Nanobody substitutions against a heavy-metal-associated domain protein

The target is a heavy-metal-associated domain-containing protein from Sphingobacteriaceae.

Target sequence: MDVLIFKTSVATPGQASRLQPLLSALADIKQYTFDLEDCDRVLRIVSSRIEPQTINHILRIAGFSCEELK

Starting nanobody, numbered sequentially along the chain: DVQLVESGGGLVQPGGSLRLSCAASGFAASRYALGWFRQAPGKEREFIGAIEWSGGRTLYAVSEKGRFTISRDNSKNTLYLQMNSLRPEDTAVYYCAAKLKGFDRRTASYYEYWGQGTLVTVSS

Co-folded model of the target and the binder:
């Protein structure tokens, strides 16, 4: 299991809800959490094997910025 | 590997002030949030407050009523807790702790790394 942490532009629970169907479709994601109180508006993902670029792509298609925090 | 070392504890008279430091090393700061907790004898660890390293945003437990201030010095990789108007009830071991971002900042069980603690005694 890997933990990936992303800085995002997702600002509201409504915006986070729009991403739920896209993220839930990825079988390799075991769980994810949005921390919108964080100054980086963090998306945390626990996965078995997923490329960070896949997460970047999904958020950008939905209209949000996304950058992995390494 | 994250390592946290608290310092600055000691004996202080009621009404006094004390500044605690937490030196962090091995720390990929952008992925972590840091917090302060304390544990009085016979009690569970109590959340004091937390700070996001990359923005400096702070969160405090309501119980502190503005007596405590959390700050950081990025150049020294150090977290501070400024405690003012100290009372005997503030006597406790004070801990610095770190957790990955994305978890609740108030809950001690989410903090993966802990320092050894520094004892603060408030007594005349």
């Amino acid at each position: 299991m890997d933990v990936l942490i992303f800085k995002t532009s997702v600002a509201t629970p409504g915006q986070a809800s729009r991403l739920q169907p896209l993220l839930s479709a990825l079988a390799d994601i075991k769980q994810y959490t949005f921390d919108l109180e964080d100054c980086d508006r963090v998306l945390r993902i626990v996965s078995s094997r997923i490329e960070p670029q896949t997460i970047n792509h999904i958020l950008r298609i939905a209209g949000f910025s996304c950058e992995e925090l390494k | 590997d994250v390592q946290l070392v608290e310092s600055g504890g000691g004996l202080v008279q009621p009404g006094g002030s004390l500044r605690l430091s937490c030196a962090a090393s091995g720390f990929a700061a952008s992925r972590y949030a840091l917090g302060w907790f304390r544990q009085a004898p016979g009690k569970e660890r109590e959340f004091i407050g937390a700070i996001e390293w990359s923005g400096g945003r702070t969160l405090y437990a309501v119980s502190e009523k503005g007596r405590f201030t959390i700050s950081r010095d990025n150049s020294k990789n150090t977290l501070y807790l400024q405690m003012n108007s100290l009372r005997p009830e503030d006597t406790a071991v004070y801990y610095c702790a770190a957790k990955l971002k994305g978890f609740d900042r108030r809950t001690a069980s989410y903090y993966e790394y802990w320092g050894q603690g520094t004892l603060v005694t408030v007594s005349s």

All structures and binding outcomes here are computed, and none has been tested by experiment.

The first step is S54K in the binder's CDR2 loop, where Ser54 hydrogen bonds to the target's Asp40. Does the variant retain, exceed or fall short of the predicted binding of its parent, the best design so far? It retains it. Lys54 forms a salt bridge with Asp40, but trading one polar contact for another seems to add little, so Ser54 stays.

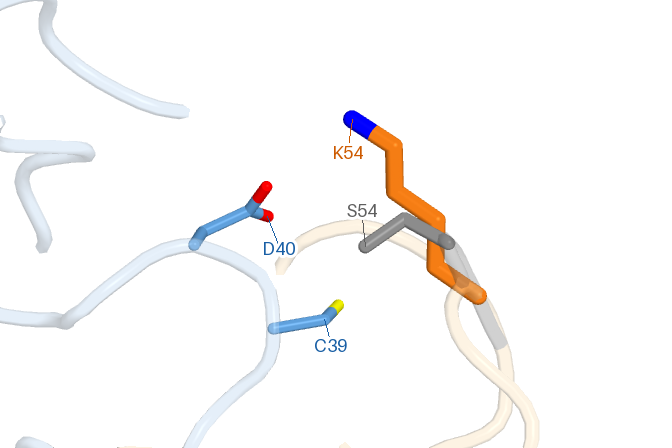
S54K, with the old side chain in gray, the new one in orange, and the target's Cys39 and Asp40 in blue. Dashes in these pictures mark polar contacts in a single prediction; the text goes by what most predictions agree on, which may be fewer bonds.

Next come S30R and A33H in CDR1. Ser30 only grazes the target's Asp40, Leu69 and Lys70, and Ala33 has no consistent contact. Is the nanobody a worse binder afterward? No, it is predicted to bind better, and both substitutions carry forward. Arg30 forms a salt bridge with the target's Glu67 and rests against Leu69, while His33 hydrogen bonds to its Asp38. Reaching these acidic groups probably helps, though this step cannot divide the credit.

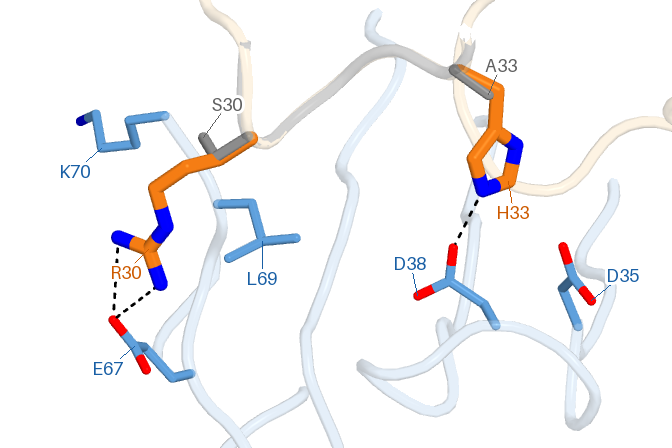
S30R and A33H with the target's Asp35, Asp38, Glu67, Leu69 and Lys70.

In CDR3, Phe103 lies against the target's Arg44. Is predicted binding lower or higher after F103V? Higher, and the variant becomes the parent. Val103 keeps the contact, and the backbone of the binder's Lys101 gains a hydrogen bond to Arg44. The smaller side chain may let the loop settle more closely against this strand of the target.

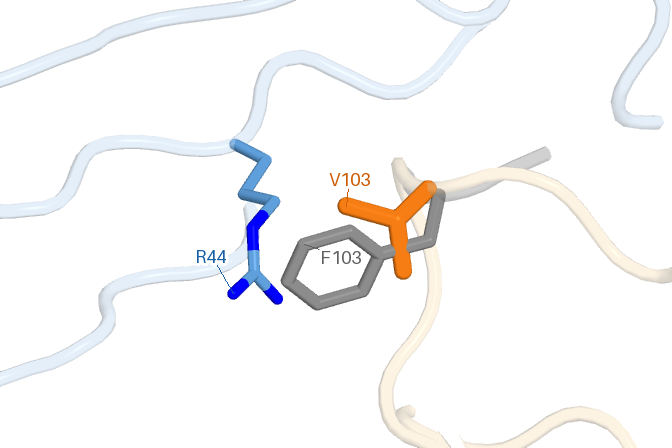
F103V beside the target's Arg44.

The binder's Arg31 hydrogen bonds to the target's backbone at Val3 and Leu69 and leans on Leu69 and Lys70. Would R31F be worth keeping? No, predicted binding declines sharply. The variant has no reliably modeled position on the target, so its contacts are unknown. A phenyl ring cannot donate arginine's hydrogen bonds, which is a likely cause.

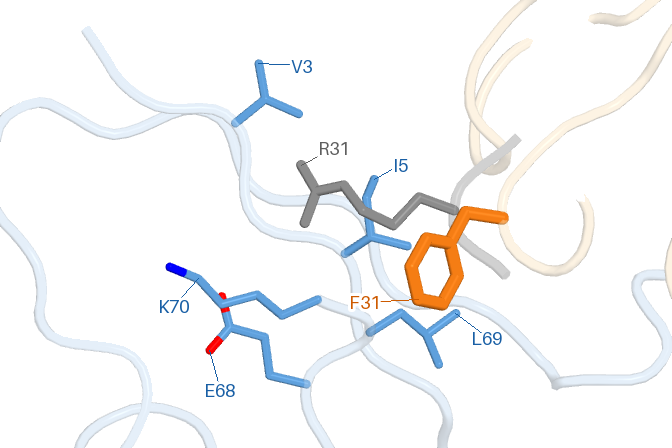
R31F with the target's Val3, Ile5, Glu68, Leu69 and Lys70.

The binder's Lys101 forms salt bridges with the target's Asp38 and Asp40 and sits against Val42, alongside its backbone bond to Arg44. Is K101D an upgrade? No, it is a large predicted downgrade, and no dependable complex emerges. The substitution puts a negative charge where a positive one met the aspartates, probably turning attraction into repulsion.

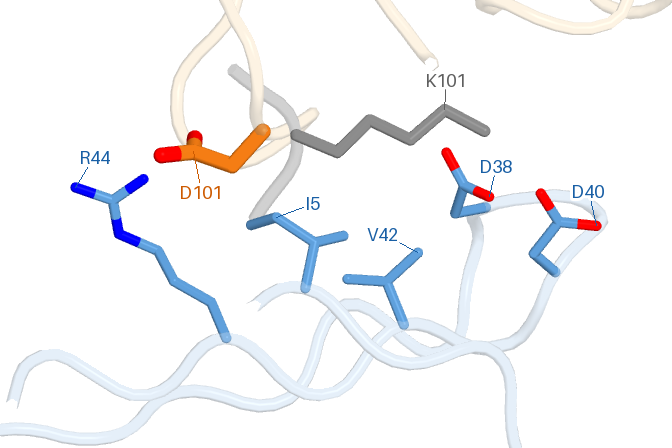
K101D laid onto the parent's pose, with the target's Ile5, Asp38, Asp40, Val42 and Arg44.

R31S and H33Y arrive together. In the parent, Arg31 holds the target's backbone at Val3 and Leu69, and His33 hydrogen bonds to its Asp38. Might this variant be expected to bind more poorly? Yes, much poorer binding is expected. Tyr33 preserves the bond to Asp38, whereas Ser31 touches the target's Ile5 and Leu69 without making the backbone bonds. Together with R31F, that points to the loss of arginine, although the tyrosine may contribute.

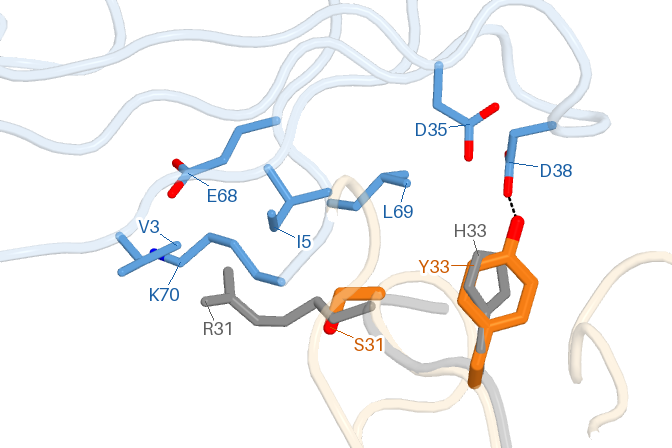
R31S and H33Y with target residues including Val3, Ile5, Asp38 and Leu69.

K101T puts a short, neutral threonine in place of the lysine that pairs with the target's Asp38 and Asp40. Does the variant match, exceed or fall short of the parent's predicted binding? It falls far short, and its placement on the target is uncertain. Threonine adds no negative charge, so simply losing lysine's charge and reach appears to be very costly.

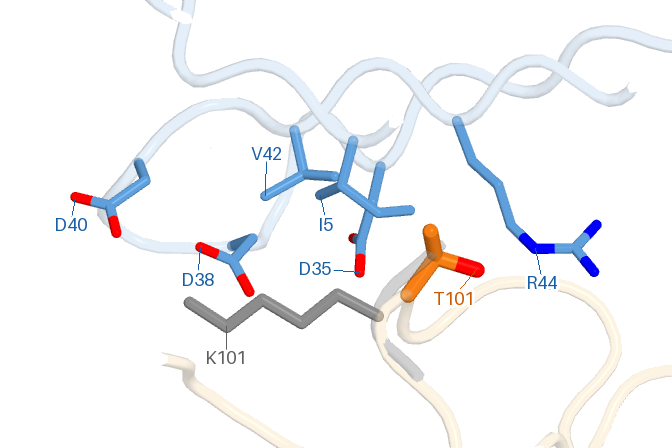
K101T with the target's Ile5, Asp35, Asp38, Asp40, Val42 and Arg44.

The next step combines R30S with K101Y. Arg30 meets the target's Glu67 and Leu69, while Lys101 bridges its Asp38 and Asp40. Is the result a worse binder than the parent? Yes, it is predicted to be far worse, with no trustworthy bound arrangement. Each substitution removes a positive partner for the target's acids, and either or both could be responsible.

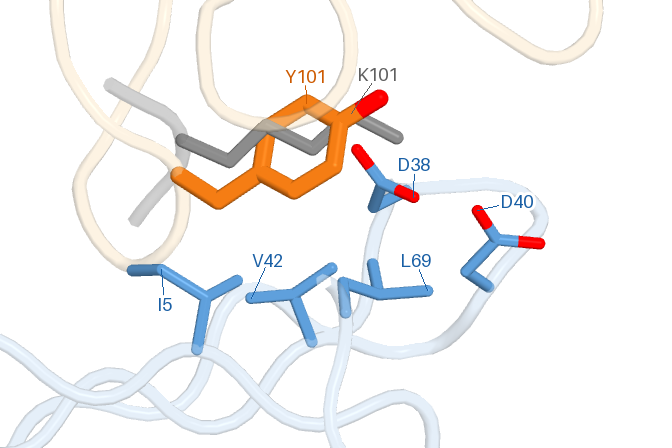
K101Y with the target's Ile5, Asp38, Asp40, Val42 and Leu69.

Farther along CDR3, the parent's Arg105 makes a salt bridge with the target's Asp35. Does R105W lower or raise predicted binding? It lowers it, so arginine stays. Trp105 makes only glancing contact with Asp35. A bulky, uncharged ring presumably offers a carboxylate little to replace the lost charge pairing.

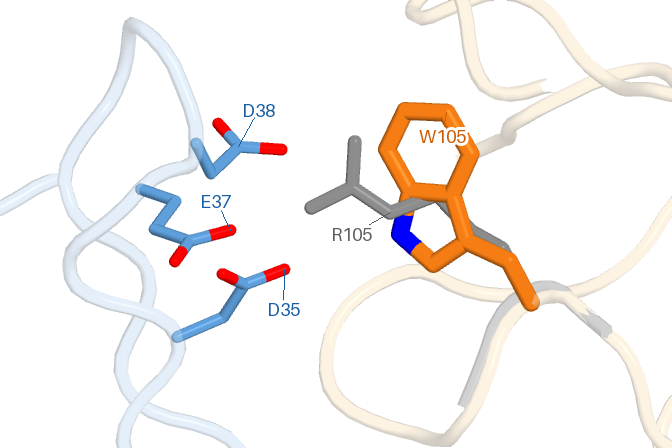
R105W with the target's Asp35, Glu37 and Asp38.

G55R and V103L change CDR2 and CDR3 at once. Gly55 hardly reaches the target's Cys39, and Val103 rests on its Arg44. Would the pair be worth adopting? Yes, predicted binding improves, making this the new parent. Arg55 lies against Cys39, and Leu103 keeps the Arg44 contact. The binder's Arg105 and Arg106 also gain salt bridges with the target's Glu37, while the binder's Glu52 loses its bond to the Cys39 backbone and sits near the target's Asp40 instead of Asp38. Added surface contact and charge pairing could explain the gain, but neither substitution is tested alone.

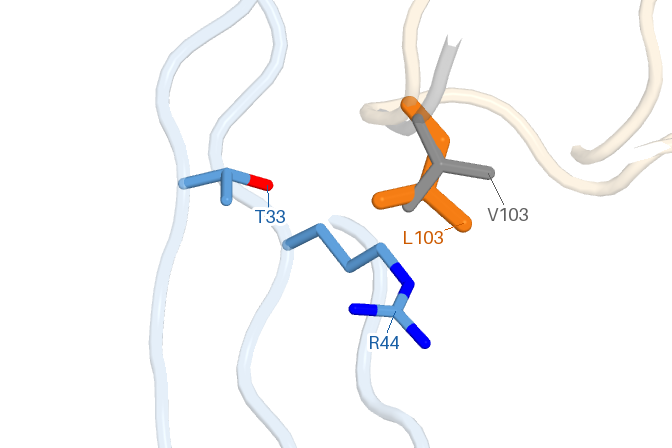
V103L with the target's Thr33 and Arg44.

In this parent, Lys101 pairs with the target's Asp40 and touches Val42, and Leu103 meets its Arg44. Is K101F together with L103I an upgrade? No, the prediction is a steep downgrade, with a complex too uncertain to interpret. Losing the lysine is the likelier cause, given the earlier substitutions there, and the effect of isoleucine remains unknown.

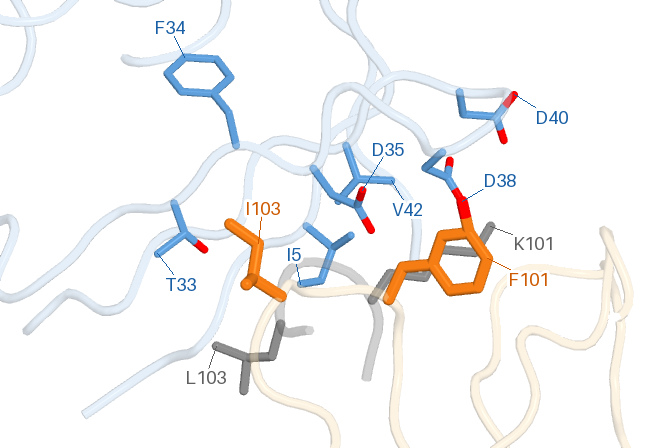
K101F and L103I with target residues including Thr33, Asp35, Asp38, Asp40 and Val42.

L103G removes the binder side chain that lies along the target's Arg44. Should we expect poorer binding? Yes, far poorer binding is predicted. Gly103 merely brushes the target's Thr33, Phe34 and Asp35. The binder also loses the backbone hydrogen bond from its Gly102 to Thr33 and the salt bridge from its Arg106 to the target's Glu37. A side chain here probably both covers Arg44 and steadies the loop, which consecutive glycines would leave more flexible.

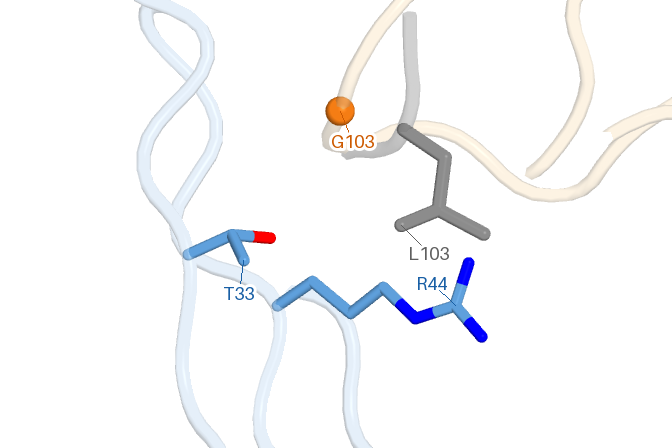
L103G with the target's Thr33 and Arg44.

Back in CDR1, Arg30 pairs with the target's Glu67 and rests against Leu69. Does R30Y retain, exceed or fall short of the parent's predicted binding? It falls short by a wide margin. Tyr30 still contacts Leu69, but the salt bridge is gone. This suggests that the charge pairing with Glu67 supplies much of arginine's value here.

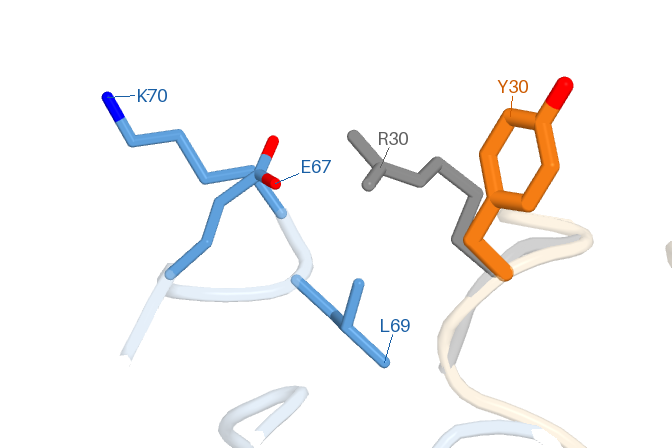
R30Y with the target's Glu67, Leu69 and Lys70.

R57V comes paired with K101I. The binder's Arg57 touches the target's Cys39, and Lys101 engages the target's Asp40 and Val42. Is the nanobody worse for the change? Yes, it is predicted to bind much worse, and it finds no well-defined position on the target. Isoleucine could suit the nonpolar Val42 but cannot pair with Asp40. That may be explanation enough, so the step says little about position 57.

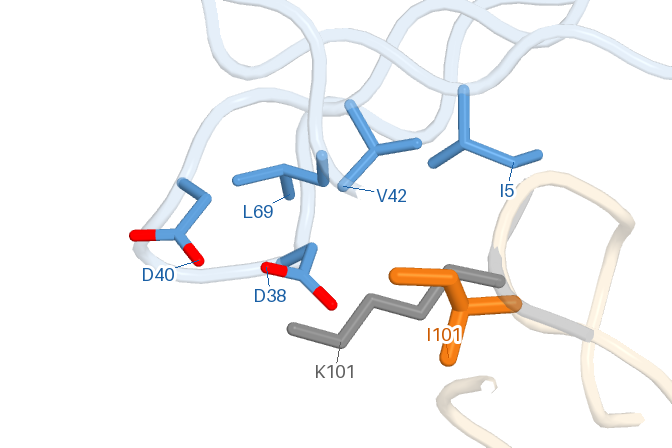
K101I with the target's Ile5, Asp38, Asp40, Val42 and Leu69.

The binder's Leu59 skims the target's Glu37, and its Arg105 now forms salt bridges with the target's Asp35 and Glu37. Is modeled binding lower or higher after L59I and R105L? Much lower. Neither new residue keeps a lasting contact, and the binder's Arg106 also loses its bridge to Glu37. As with R105W, lost charge pairing is the probable reason, though L59I may share the blame.

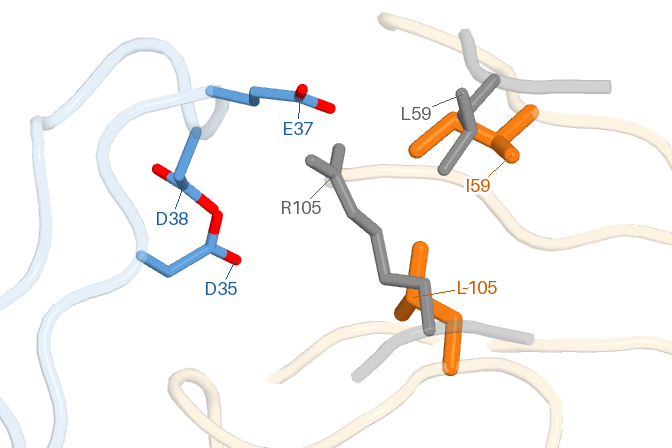
R105L and L59I with the target's Asp35, Glu37 and Asp38.

Another step joins R55G to K101Y. Arg55 sits against the target's Cys39, while Lys101 reaches its Asp40 and Val42. Would these substitutions be worth keeping? No, predicted binding drops heavily, and the modeled complex is unreliable. The result fits the other replacements of Lys101, so it cannot show how much Arg55 contributes.

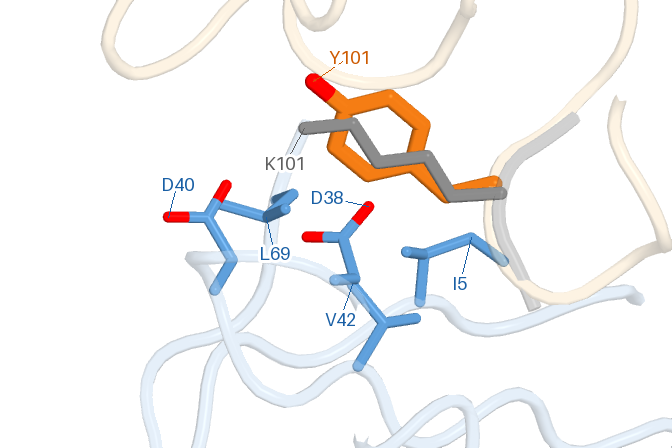
K101Y amid the target's Ile5, Asp38, Asp40, Val42 and Leu69.

H33V puts a small nonpolar side chain where the binder's His33 hydrogen bonds to the target's Asp38. Is it an upgrade? Yes, a predicted upgrade, and it is kept. Val33 has no persistent contact with the target. The binder's Glu52 moves from the target's Asp40 back toward Asp38 and regains its hydrogen bond to the Cys39 backbone. Valine may help indirectly by letting its neighbors settle, but the contacts do not clearly explain the gain.

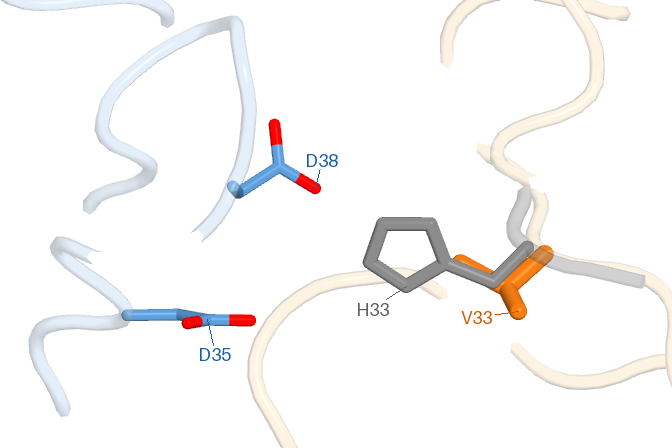
H33V with the target's Asp35 and Asp38.

This variant is the best of the series. It differs from the start by S30R, A33V, G55R and F103L, has a confidently modeled interface, and is predicted to bind far better.

Final nanobody: DVQLVESGGGLVQPGGSLRLSCAASGFAARRYVLGWFRQAPGKEREFIGAIEWSRGRTLYAVSEKGRFTISRDNSKNTLYLQMNSLRPEDTAVYYCAAKLKGLDRRTASYYEYWGQGTLVTVSS

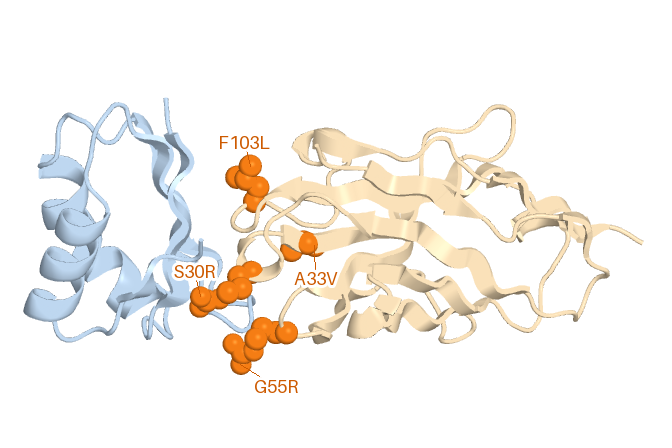
The whole final complex, with the target in pale blue, the binder in pale orange, and side chains that differ from the start as orange spheres.

Against this target, the predictions favor long, positively charged side chains with specific partners. The binder's Lys101 meets the target's Asp38 and Asp40, its Arg105 meets Asp35 and Glu37, and its Arg30 meets Glu67. Its Arg31 donates hydrogen bonds to the target's backbone at Val3 and Leu69. The binder's Arg55 also pairs with Asp40 in the final model, though it lies near the target's like-charged Lys7 and its own contribution is never isolated. Positive charge does not help everywhere, as S54K shows.

Elsewhere on the binder, the predictions favor a modest aliphatic side chain, valine or leucine, at position 103 against the target's Arg44, and valine over histidine at position 33, even at the cost of a hydrogen bond. They argue against phenylalanine and especially glycine at 103, against an acidic residue at 101, and against trading the charged residues at 30, 31, 101 or 105 for neutral ones.